The target is a bacterial protein containing a DUF3291 domain, a domain of unknown function. Its binding site combines helices and loops, offering greasy side chains, scattered charges and exposed backbone. The binder is a nanobody.

Target sequence: MFVELAWWDLNANDPDIDFLAARLNSQVLRQWEGVHNMTAKLWLVSRNTPRWGALMIWHGEKPDISAMPPNISAEIIGRPPDHRTAFDVLNEACLDGWSVAPLRENTIDN

Starting nanobody: DVQLQESGGGLVQAGGSLRLSCAASGSVSSIEMMGWWRQAPGKEREFVARIFKGGKTNLADSVKGRFTISIDSAENTLALQMNRLKPEDTAVYYCFAVTKNLYWGQGTQVTVSS

Computed backbone of the complex, before any changes:
């Protein structure tokens, strides 16, 4: 099992976070639910230092890029992620029924 | 759904100009952004220019000062004015549009001879 983290440092010439977030509709999310060997994909934002990114958790070998959904963020932004790194998973501690919770109202200042 | 049709590609000498057009049809009221990408032989597609609903534009550094992007919202026609063309601008140019989904045109060839 390994984790990939990739992101852009967004600047004035890029689409903003709200534009990019509006493109993550249920159809896009369903495309990623079918990816072979993917345990989870989390889309990540930082508003104070504008960043747009994703964390991918893989429980096996990645499929060929041709077998993966389009990276719509890269297509809209117009370049590959500015940063990409990977880590092997050493260990875990999880709550039963773990899932991505909705963002808390007081955590994000819009 | 949105359909995109490019036109205006062709052969031009270095230093010359071309104007590309992209006509959008279908669910055009839902378009939030339109733009141009290009792909040269043996290279990955690269961003060229985009225009957002509301008129904000972005251009790739390699084309700033030479290319201008515009949209006729009444006709839903995107235009790319390409001036001072260089051989390295030779590529297939693709129109794209963003709604809830992404839509691509079939591409138009631009060839810049030395």

Numbering runs sequentially along each chain, without an antibody scheme. At the start, the nanobody's CDR1 lies against target F19, CDR2 meets the target's A12 to P15 loop, and CDR3 reaches target R23, N25 and the helix bearing I76. Framework aromatics cover target E75 and G78.

All structures and outcomes here come from a structural model: they are plausible predictions that no experiment has checked. Each mutant is built on the incumbent, the best nanobody so far, and compared with it.

## Mutant 1

What does R50K+F96L do?

Prediction: The modelled interaction gets weaker. In CDR2, R50 forms a salt bridge with target D14, rests on P15 and hydrogen-bonds to the backbone of N13, I76 and I77. Lysine keeps only the bonds to I76 and I77, suggesting that charge alone cannot replace arginine's broad, branched tip. Position 96 grazes target E75 either way.

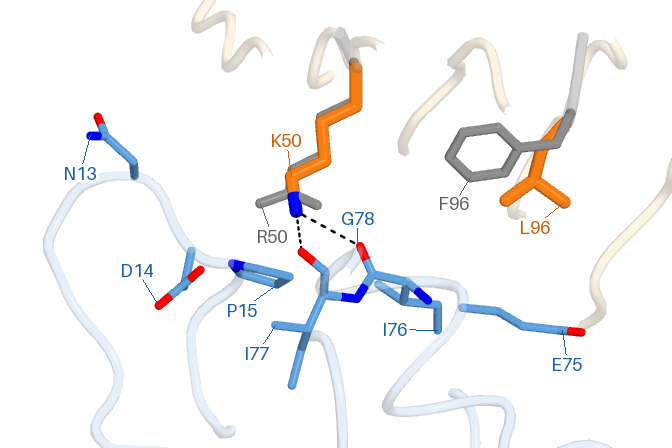
R50K+F96L near target D14, E75 and I76, with old side chains gray, new ones orange and target residues blue. Only one of the repeated predictions is pictured each time, with dashes for its possible hydrogen bonds; a bond that most other predictions lack is treated as absent in the text.

## Mutant 2

How does CDR2 respond to F52I+N58L?

Prediction: Modelled binding is about unchanged, and the incumbent stays. F52 touches target P15 and F19, while the smaller isoleucine reaches only P15. L58 largely gives up the contact with target N13, and R50 loses its bonds to target I76 and I77. A new hydrogen bond from binder N101 to target N25 may compensate.

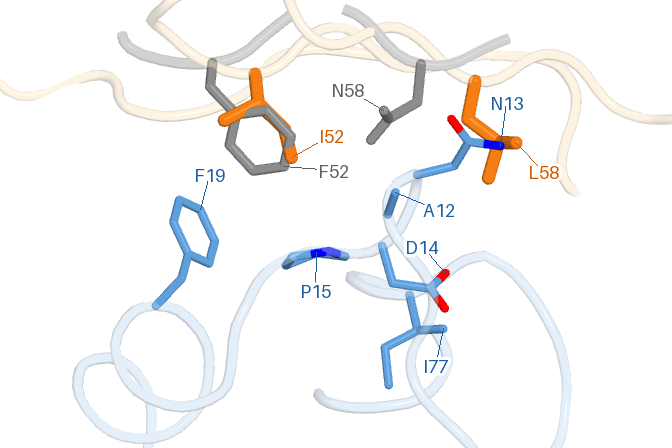
F52I+N58L beside target N13, P15 and F19.

## Mutant 3

What follows from E32S+L102M?

Prediction: The effect is strongly negative, with no reliable binding pose. In the incumbent, E32 in CDR1 leans on target F19, and L102 in CDR3 fits against target I72, E75 and I76. Serine is shorter and methionine more flexible, so either could loosen the packing.

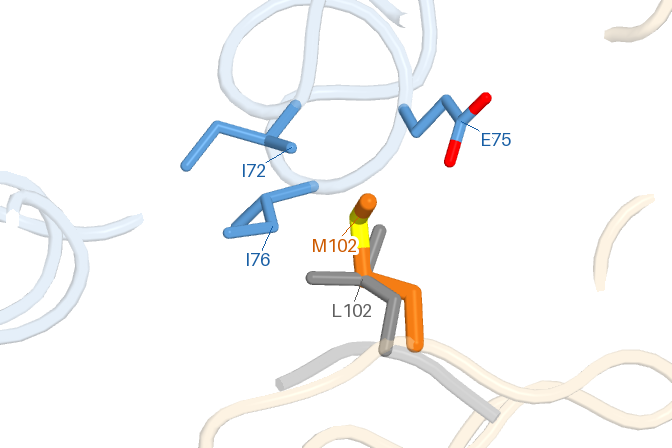
L102M with target I72, E75 and I76.

## Mutant 4

How does R50W+T99W fare?

Prediction: The pair is computed to be unfavorable. W50 lies across target N13, D14 and P15 and bonds to the I76 backbone, but cannot form a salt bridge. W99 loses the backbone hydrogen bond that T99 makes to target R23. New salt bridges, from binder E32 to target R23 and binder R45 to target E75, apparently do not make up the difference.

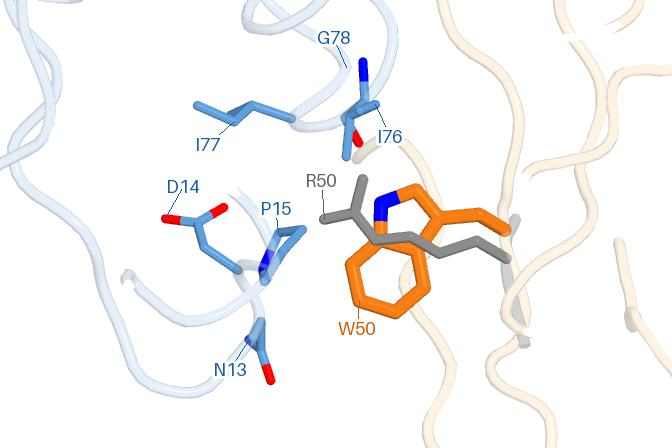
R50W among target N13, D14, P15 and I76.

## Mutant 5

What happens with F52L+L102F?

Prediction: Binding is predicted to be severely impaired, and the model cannot place the nanobody with confidence. The mutations remove a ring from beside target P15 and F19 and add one beside target I72 and I76. Both positions stay hydrophobic, which points to shape as the problem.

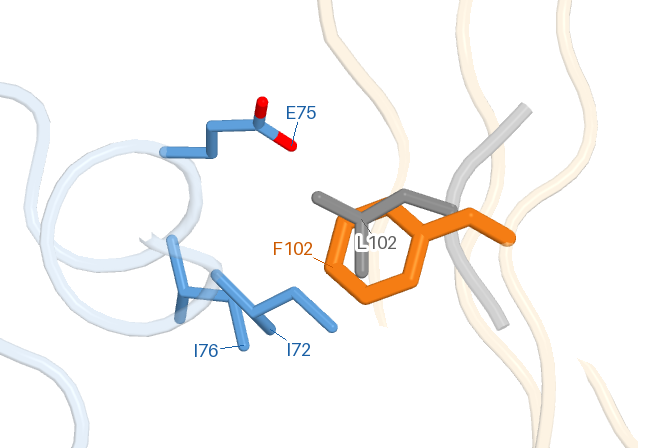
L102F next to target I72, E75 and I76.

## Mutant 6

What is the effect of M33L+R50Y?

Prediction: The modelled interaction gets far weaker, leaving no trustworthy pose. M33 in CDR1 normally touches target F19, and branched leucine may fit there differently. Tyrosine can donate a hydrogen bond, but lacks the charge that pairs R50 with target D14.

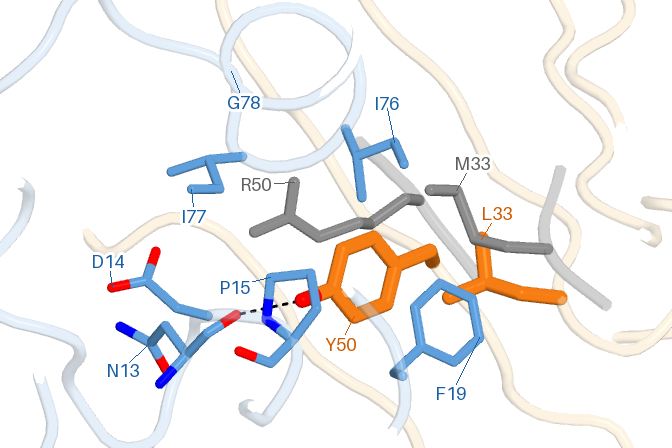
M33L+R50Y around target D14, P15 and F19.

## Mutant 7

How does CDR3 take V98M+N101K?

Prediction: This mutant is computed to be highly unfavorable, and its placement is uncertain. V98 nestles among target F19, R23 and I76, where a longer methionine may not fit. N101 only brushes target Q27, though lysine also adds positive charge to a loop that runs past target R23.

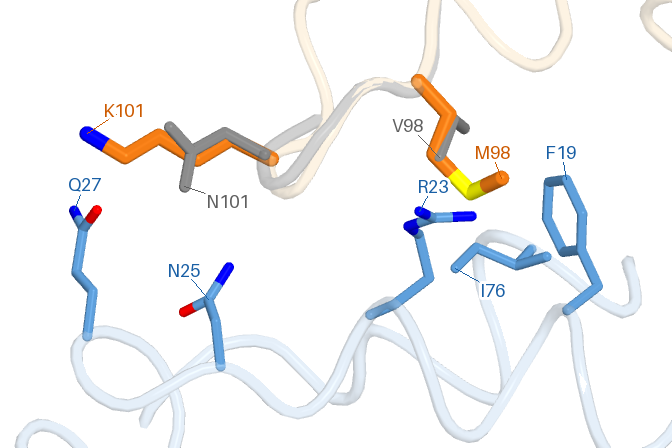
V98M+N101K laid onto the incumbent's pose, near target F19, R23, Q27 and I76.

## Mutant 8

What does T57V+K100Q change?

Prediction: The effect is positive, and this mutant becomes the incumbent. K100 hydrogen-bonds to target N25 through its backbone. Glutamine keeps that bond and adds side-chain bonds to target N25 and the backbone of A22, as its amide can both donate and accept. Position 57 has no lasting target contact before or after, so Q100 is the likelier contributor, though it is not tested alone.

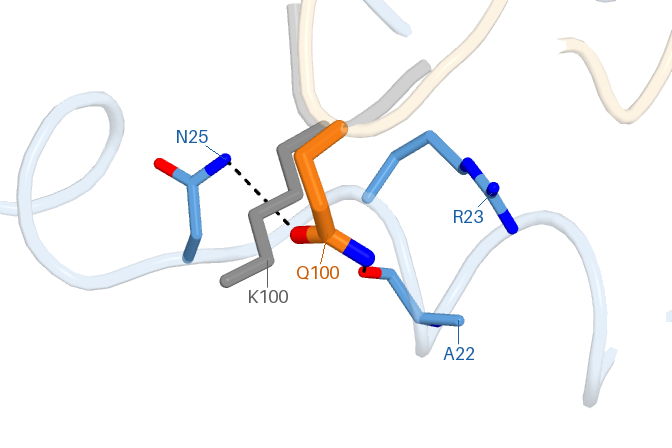
K100Q beside target A22, R23 and N25.

## Mutant 9

Where does F96K+L102F lead?

Prediction: The computed effect is strongly negative, with no dependable pose. F96 only skims target E75, and although lysine could in principle pair with that acid, losing the ring may disturb the base of CDR3. F102 again puts extra bulk where leucine meets target I72 and I76.

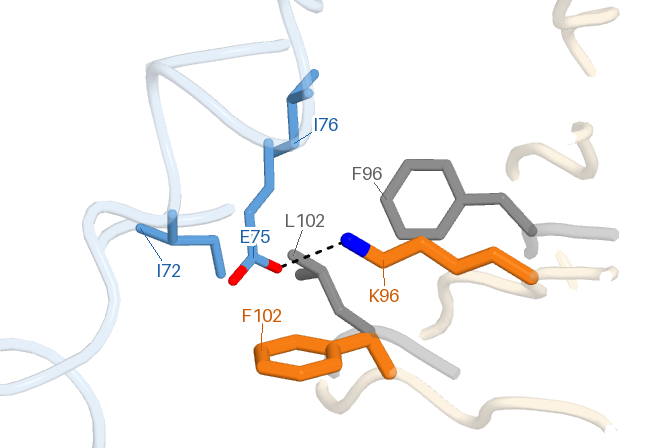
F96K+L102F facing target I72, E75 and I76.

## Mutant 10

What about N58Y+F96R?

Prediction: Modelled binding is much weaker, and no convincing complex emerges. Tyrosine may crowd target N13, which N58 rests against. As with lysine, arginine at 96 brings no evident benefit from nearby target E75, but the two mutations cannot be separated.

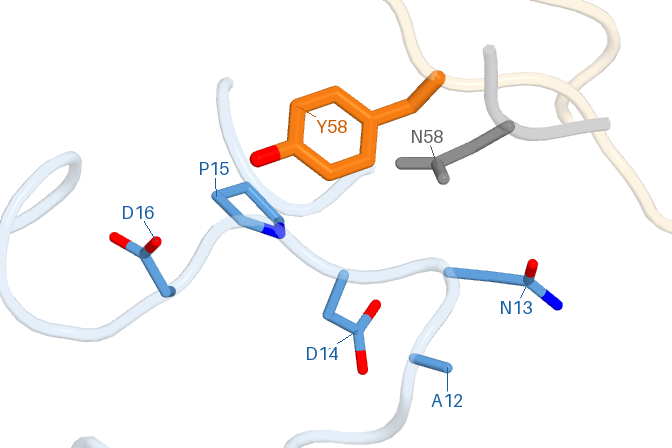
N58Y by target A12, N13 and D14.

## Mutant 11

How does R50N+L102F compare?

Prediction: It is predicted to impair binding heavily, leaving the pose unresolved. Asparagine is neutral and probably too short to span target D14 and I77 as R50 does. L102F, facing target I76, has now done badly with three different partners, which makes it suspect too.

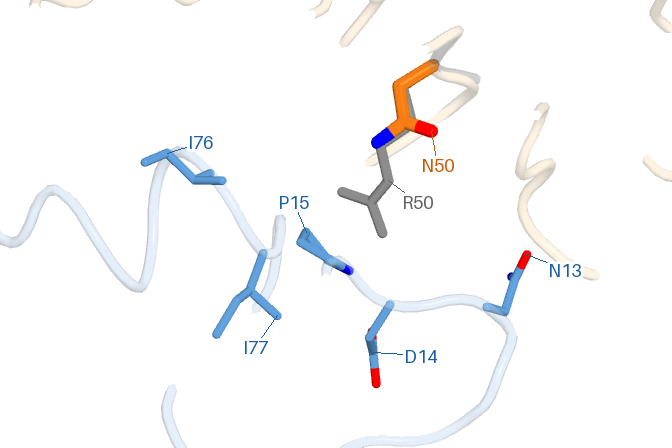
R50N laid onto the incumbent's pose, with target N13, D14, I76 and I77.

## Mutant 12

What comes of E32K+L59K?

Prediction: The computed effect is neutral, so neither mutation is kept. K32 leans on target F19 as glutamate does, suggesting that the side chain's carbon stem matters more than its charge. Position 59 bonds to target N13 through its backbone, which lysine preserves.

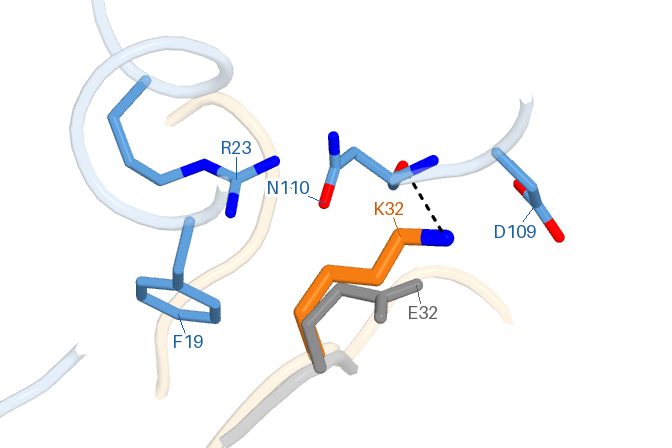
E32K near target F19 and R23.

## Mutant 13

What does T99D+L102H do to CDR3?

Prediction: The modelled interaction weakens. D99 keeps the backbone bond to target R23 but forms no salt bridge. H102 still touches target I72 and hydrogen-bonds to E75, yet loses I76, perhaps a poor trade on a greasy patch. Bonds from binder R50 to target N13 and from the Q100 side chain to target N25 also disappear.

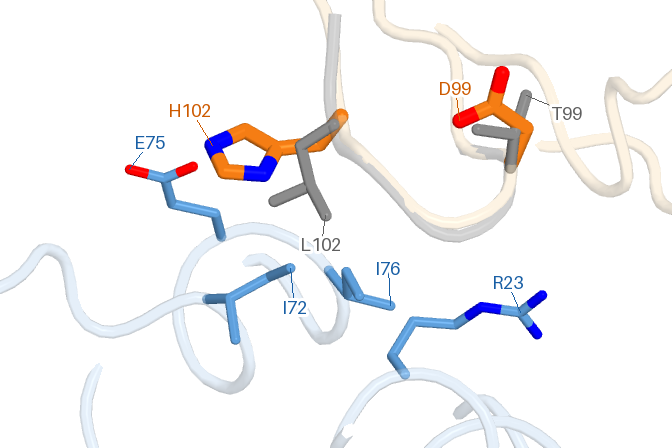
T99D+L102H with target R23, I72, E75 and I76.

## Mutant 14

How does E32K+R50I turn out?

Prediction: The pair is computed to be very unfavorable, with no credible pose. Since E32K is tolerated beside target F19 in mutant 12, suspicion falls on R50I. Isoleucine's side chain can neither pair with target D14 nor hydrogen-bond to the target backbone.

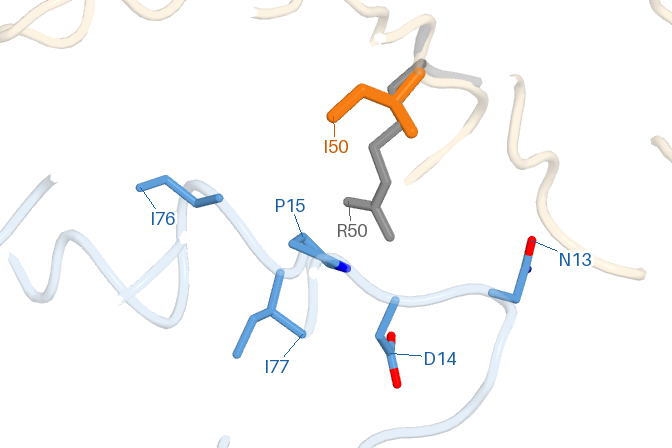
R50I laid onto the incumbent's pose, near target D14, P15 and I77.

## Mutant 15

What results from F52M+T99L?

Prediction: The mutations are predicted to improve binding, giving a new incumbent. Flexible M52 retains the contacts with target P15 and F19, and L99 retains the backbone bond to target R23. Binder N101 gains a hydrogen bond to target N25 as the Q100 side chain loses its own, while R50's bond to target I76 and L102's contact with target I72 drop out. These shifts do not clearly explain the gain.

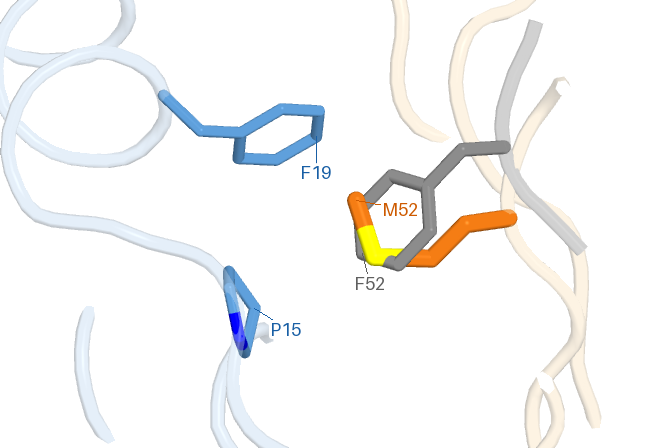
F52M against target P15 and F19.

## Mutant 16

What happens when F96V+L99V goes in?

Prediction: The modelled interaction becomes far weaker. V99 keeps the backbone bond to target R23, and V96 loses only a glancing contact with target E75. Farther away, binder E32, M33 and W37 lose their packing on target F19, I76 and E75, respectively. F96 may therefore support the surrounding binding face, although L99V could also contribute.

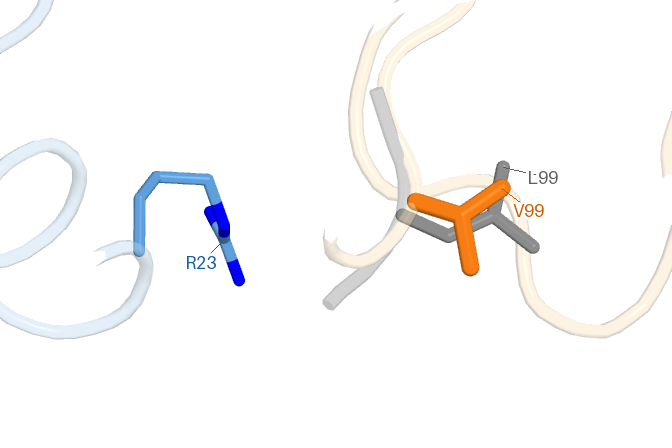
L99V beside target R23.

## Mutant 17

How does Q100G+N101Y perform?

Prediction: Its computed effect is negative. Glycine keeps the backbone bond to target N25 but loses glutamine's bond to target A22, and may loosen the loop. Y101 spreads over target N25, Q27 and V28 and still hydrogen-bonds to Q27, but gives up asparagine's bond to N25. The added packing seems not to repay those losses.

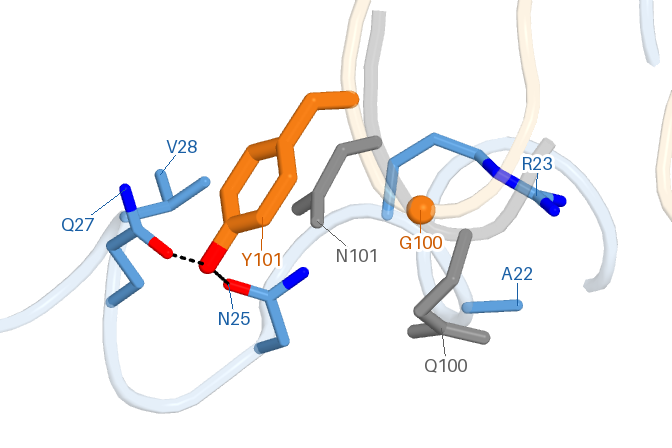
Q100G+N101Y along target A22, N25, Q27 and V28.

## Mutant 18

What is the outcome of R50L+L102I?

Prediction: Binding is predicted to be impaired. L50 merely grazes target I76 and I77, abandoning arginine's salt bridge to D14 and its backbone bonds. I102 holds target E75 and I76 and also reaches I72, so position 50 is the likelier cause. Binder Q100 also loses its bond to target A22.

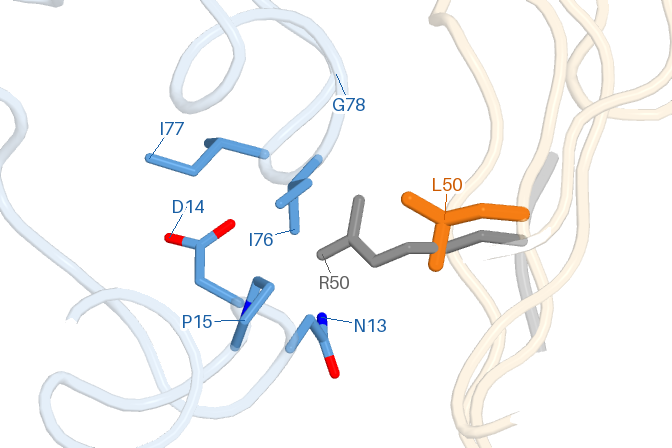
R50L between target D14, P15, I76 and I77.

## Mutant 19

What does M52Y+V98Q bring?

Prediction: The computed effect is sharply negative, and the model finds no firm pose. Tyrosine adds a rigid ring and a hydroxyl beside target P15 and F19, although phenylalanine fits there in earlier designs. Glutamine puts a longer, polar side chain between target F19 and I76, plausibly a poor substitute for compact valine.

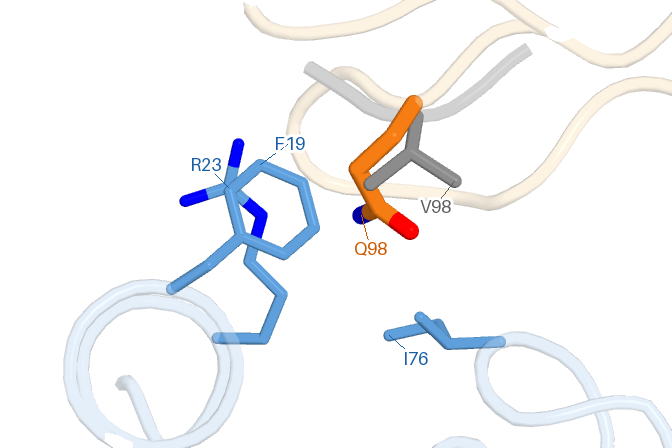
V98Q among target F19, R23 and I76.

## What this target wants

The best design is mutant 15, which carries F52M+T57V+T99L+K100Q. Its predicted binding is far better than the starting nanobody's, with moderate confidence in the interface.

Final nanobody: DVQLQESGGGLVQAGGSLRLSCAASGSVSSIEMMGWWRQAPGKEREFVARIMKGGKVNLADSVKGRFTISIDSAENTLALQMNRLKPEDTAVYYCFAVLQNLYWGQGTQVTVSS

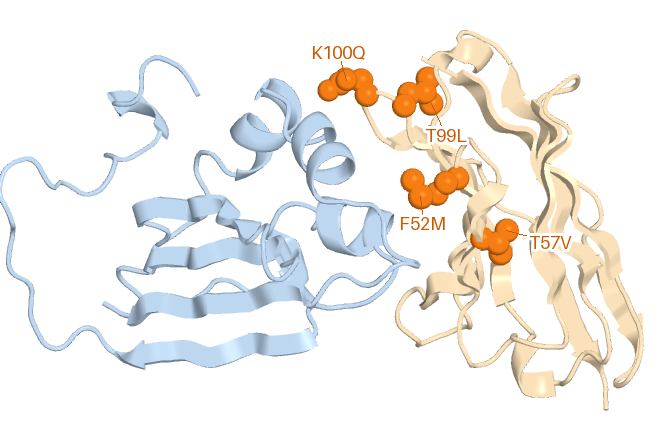
The final complex, with the target pale blue, the binder pale orange and side chains that differ from the start as orange spheres.

Mutations always come in pairs here, so preferences at single positions are inferences. Most consistently, the predictions favor arginine at binder position 50, pairing with target D14 and bonding to the backbone of N13 and I77. Every mutant that replaces it does worse, even with lysine.

They also favor closely fitted hydrophobic side chains: methionine at 33 and 52 against target P15 and F19, small valine at 98 between target F19 and I76, and leucine at 102 on target I76, where isoleucine keeps the contacts. Framework W37, F47 and W104 cover target E75 and G78, but are never varied.

At the polar edge, the predictions favor amides, with binder Q100 and N101 bonding to target A22, N25 and Q27. Position 99, best seen with leucine, holds target R23 through its backbone, while position 32 appears to accept either charge.

The changes to avoid are longer side chains at 98, a ring at 102, and the loss of F96, which seems to matter despite scarcely meeting the target.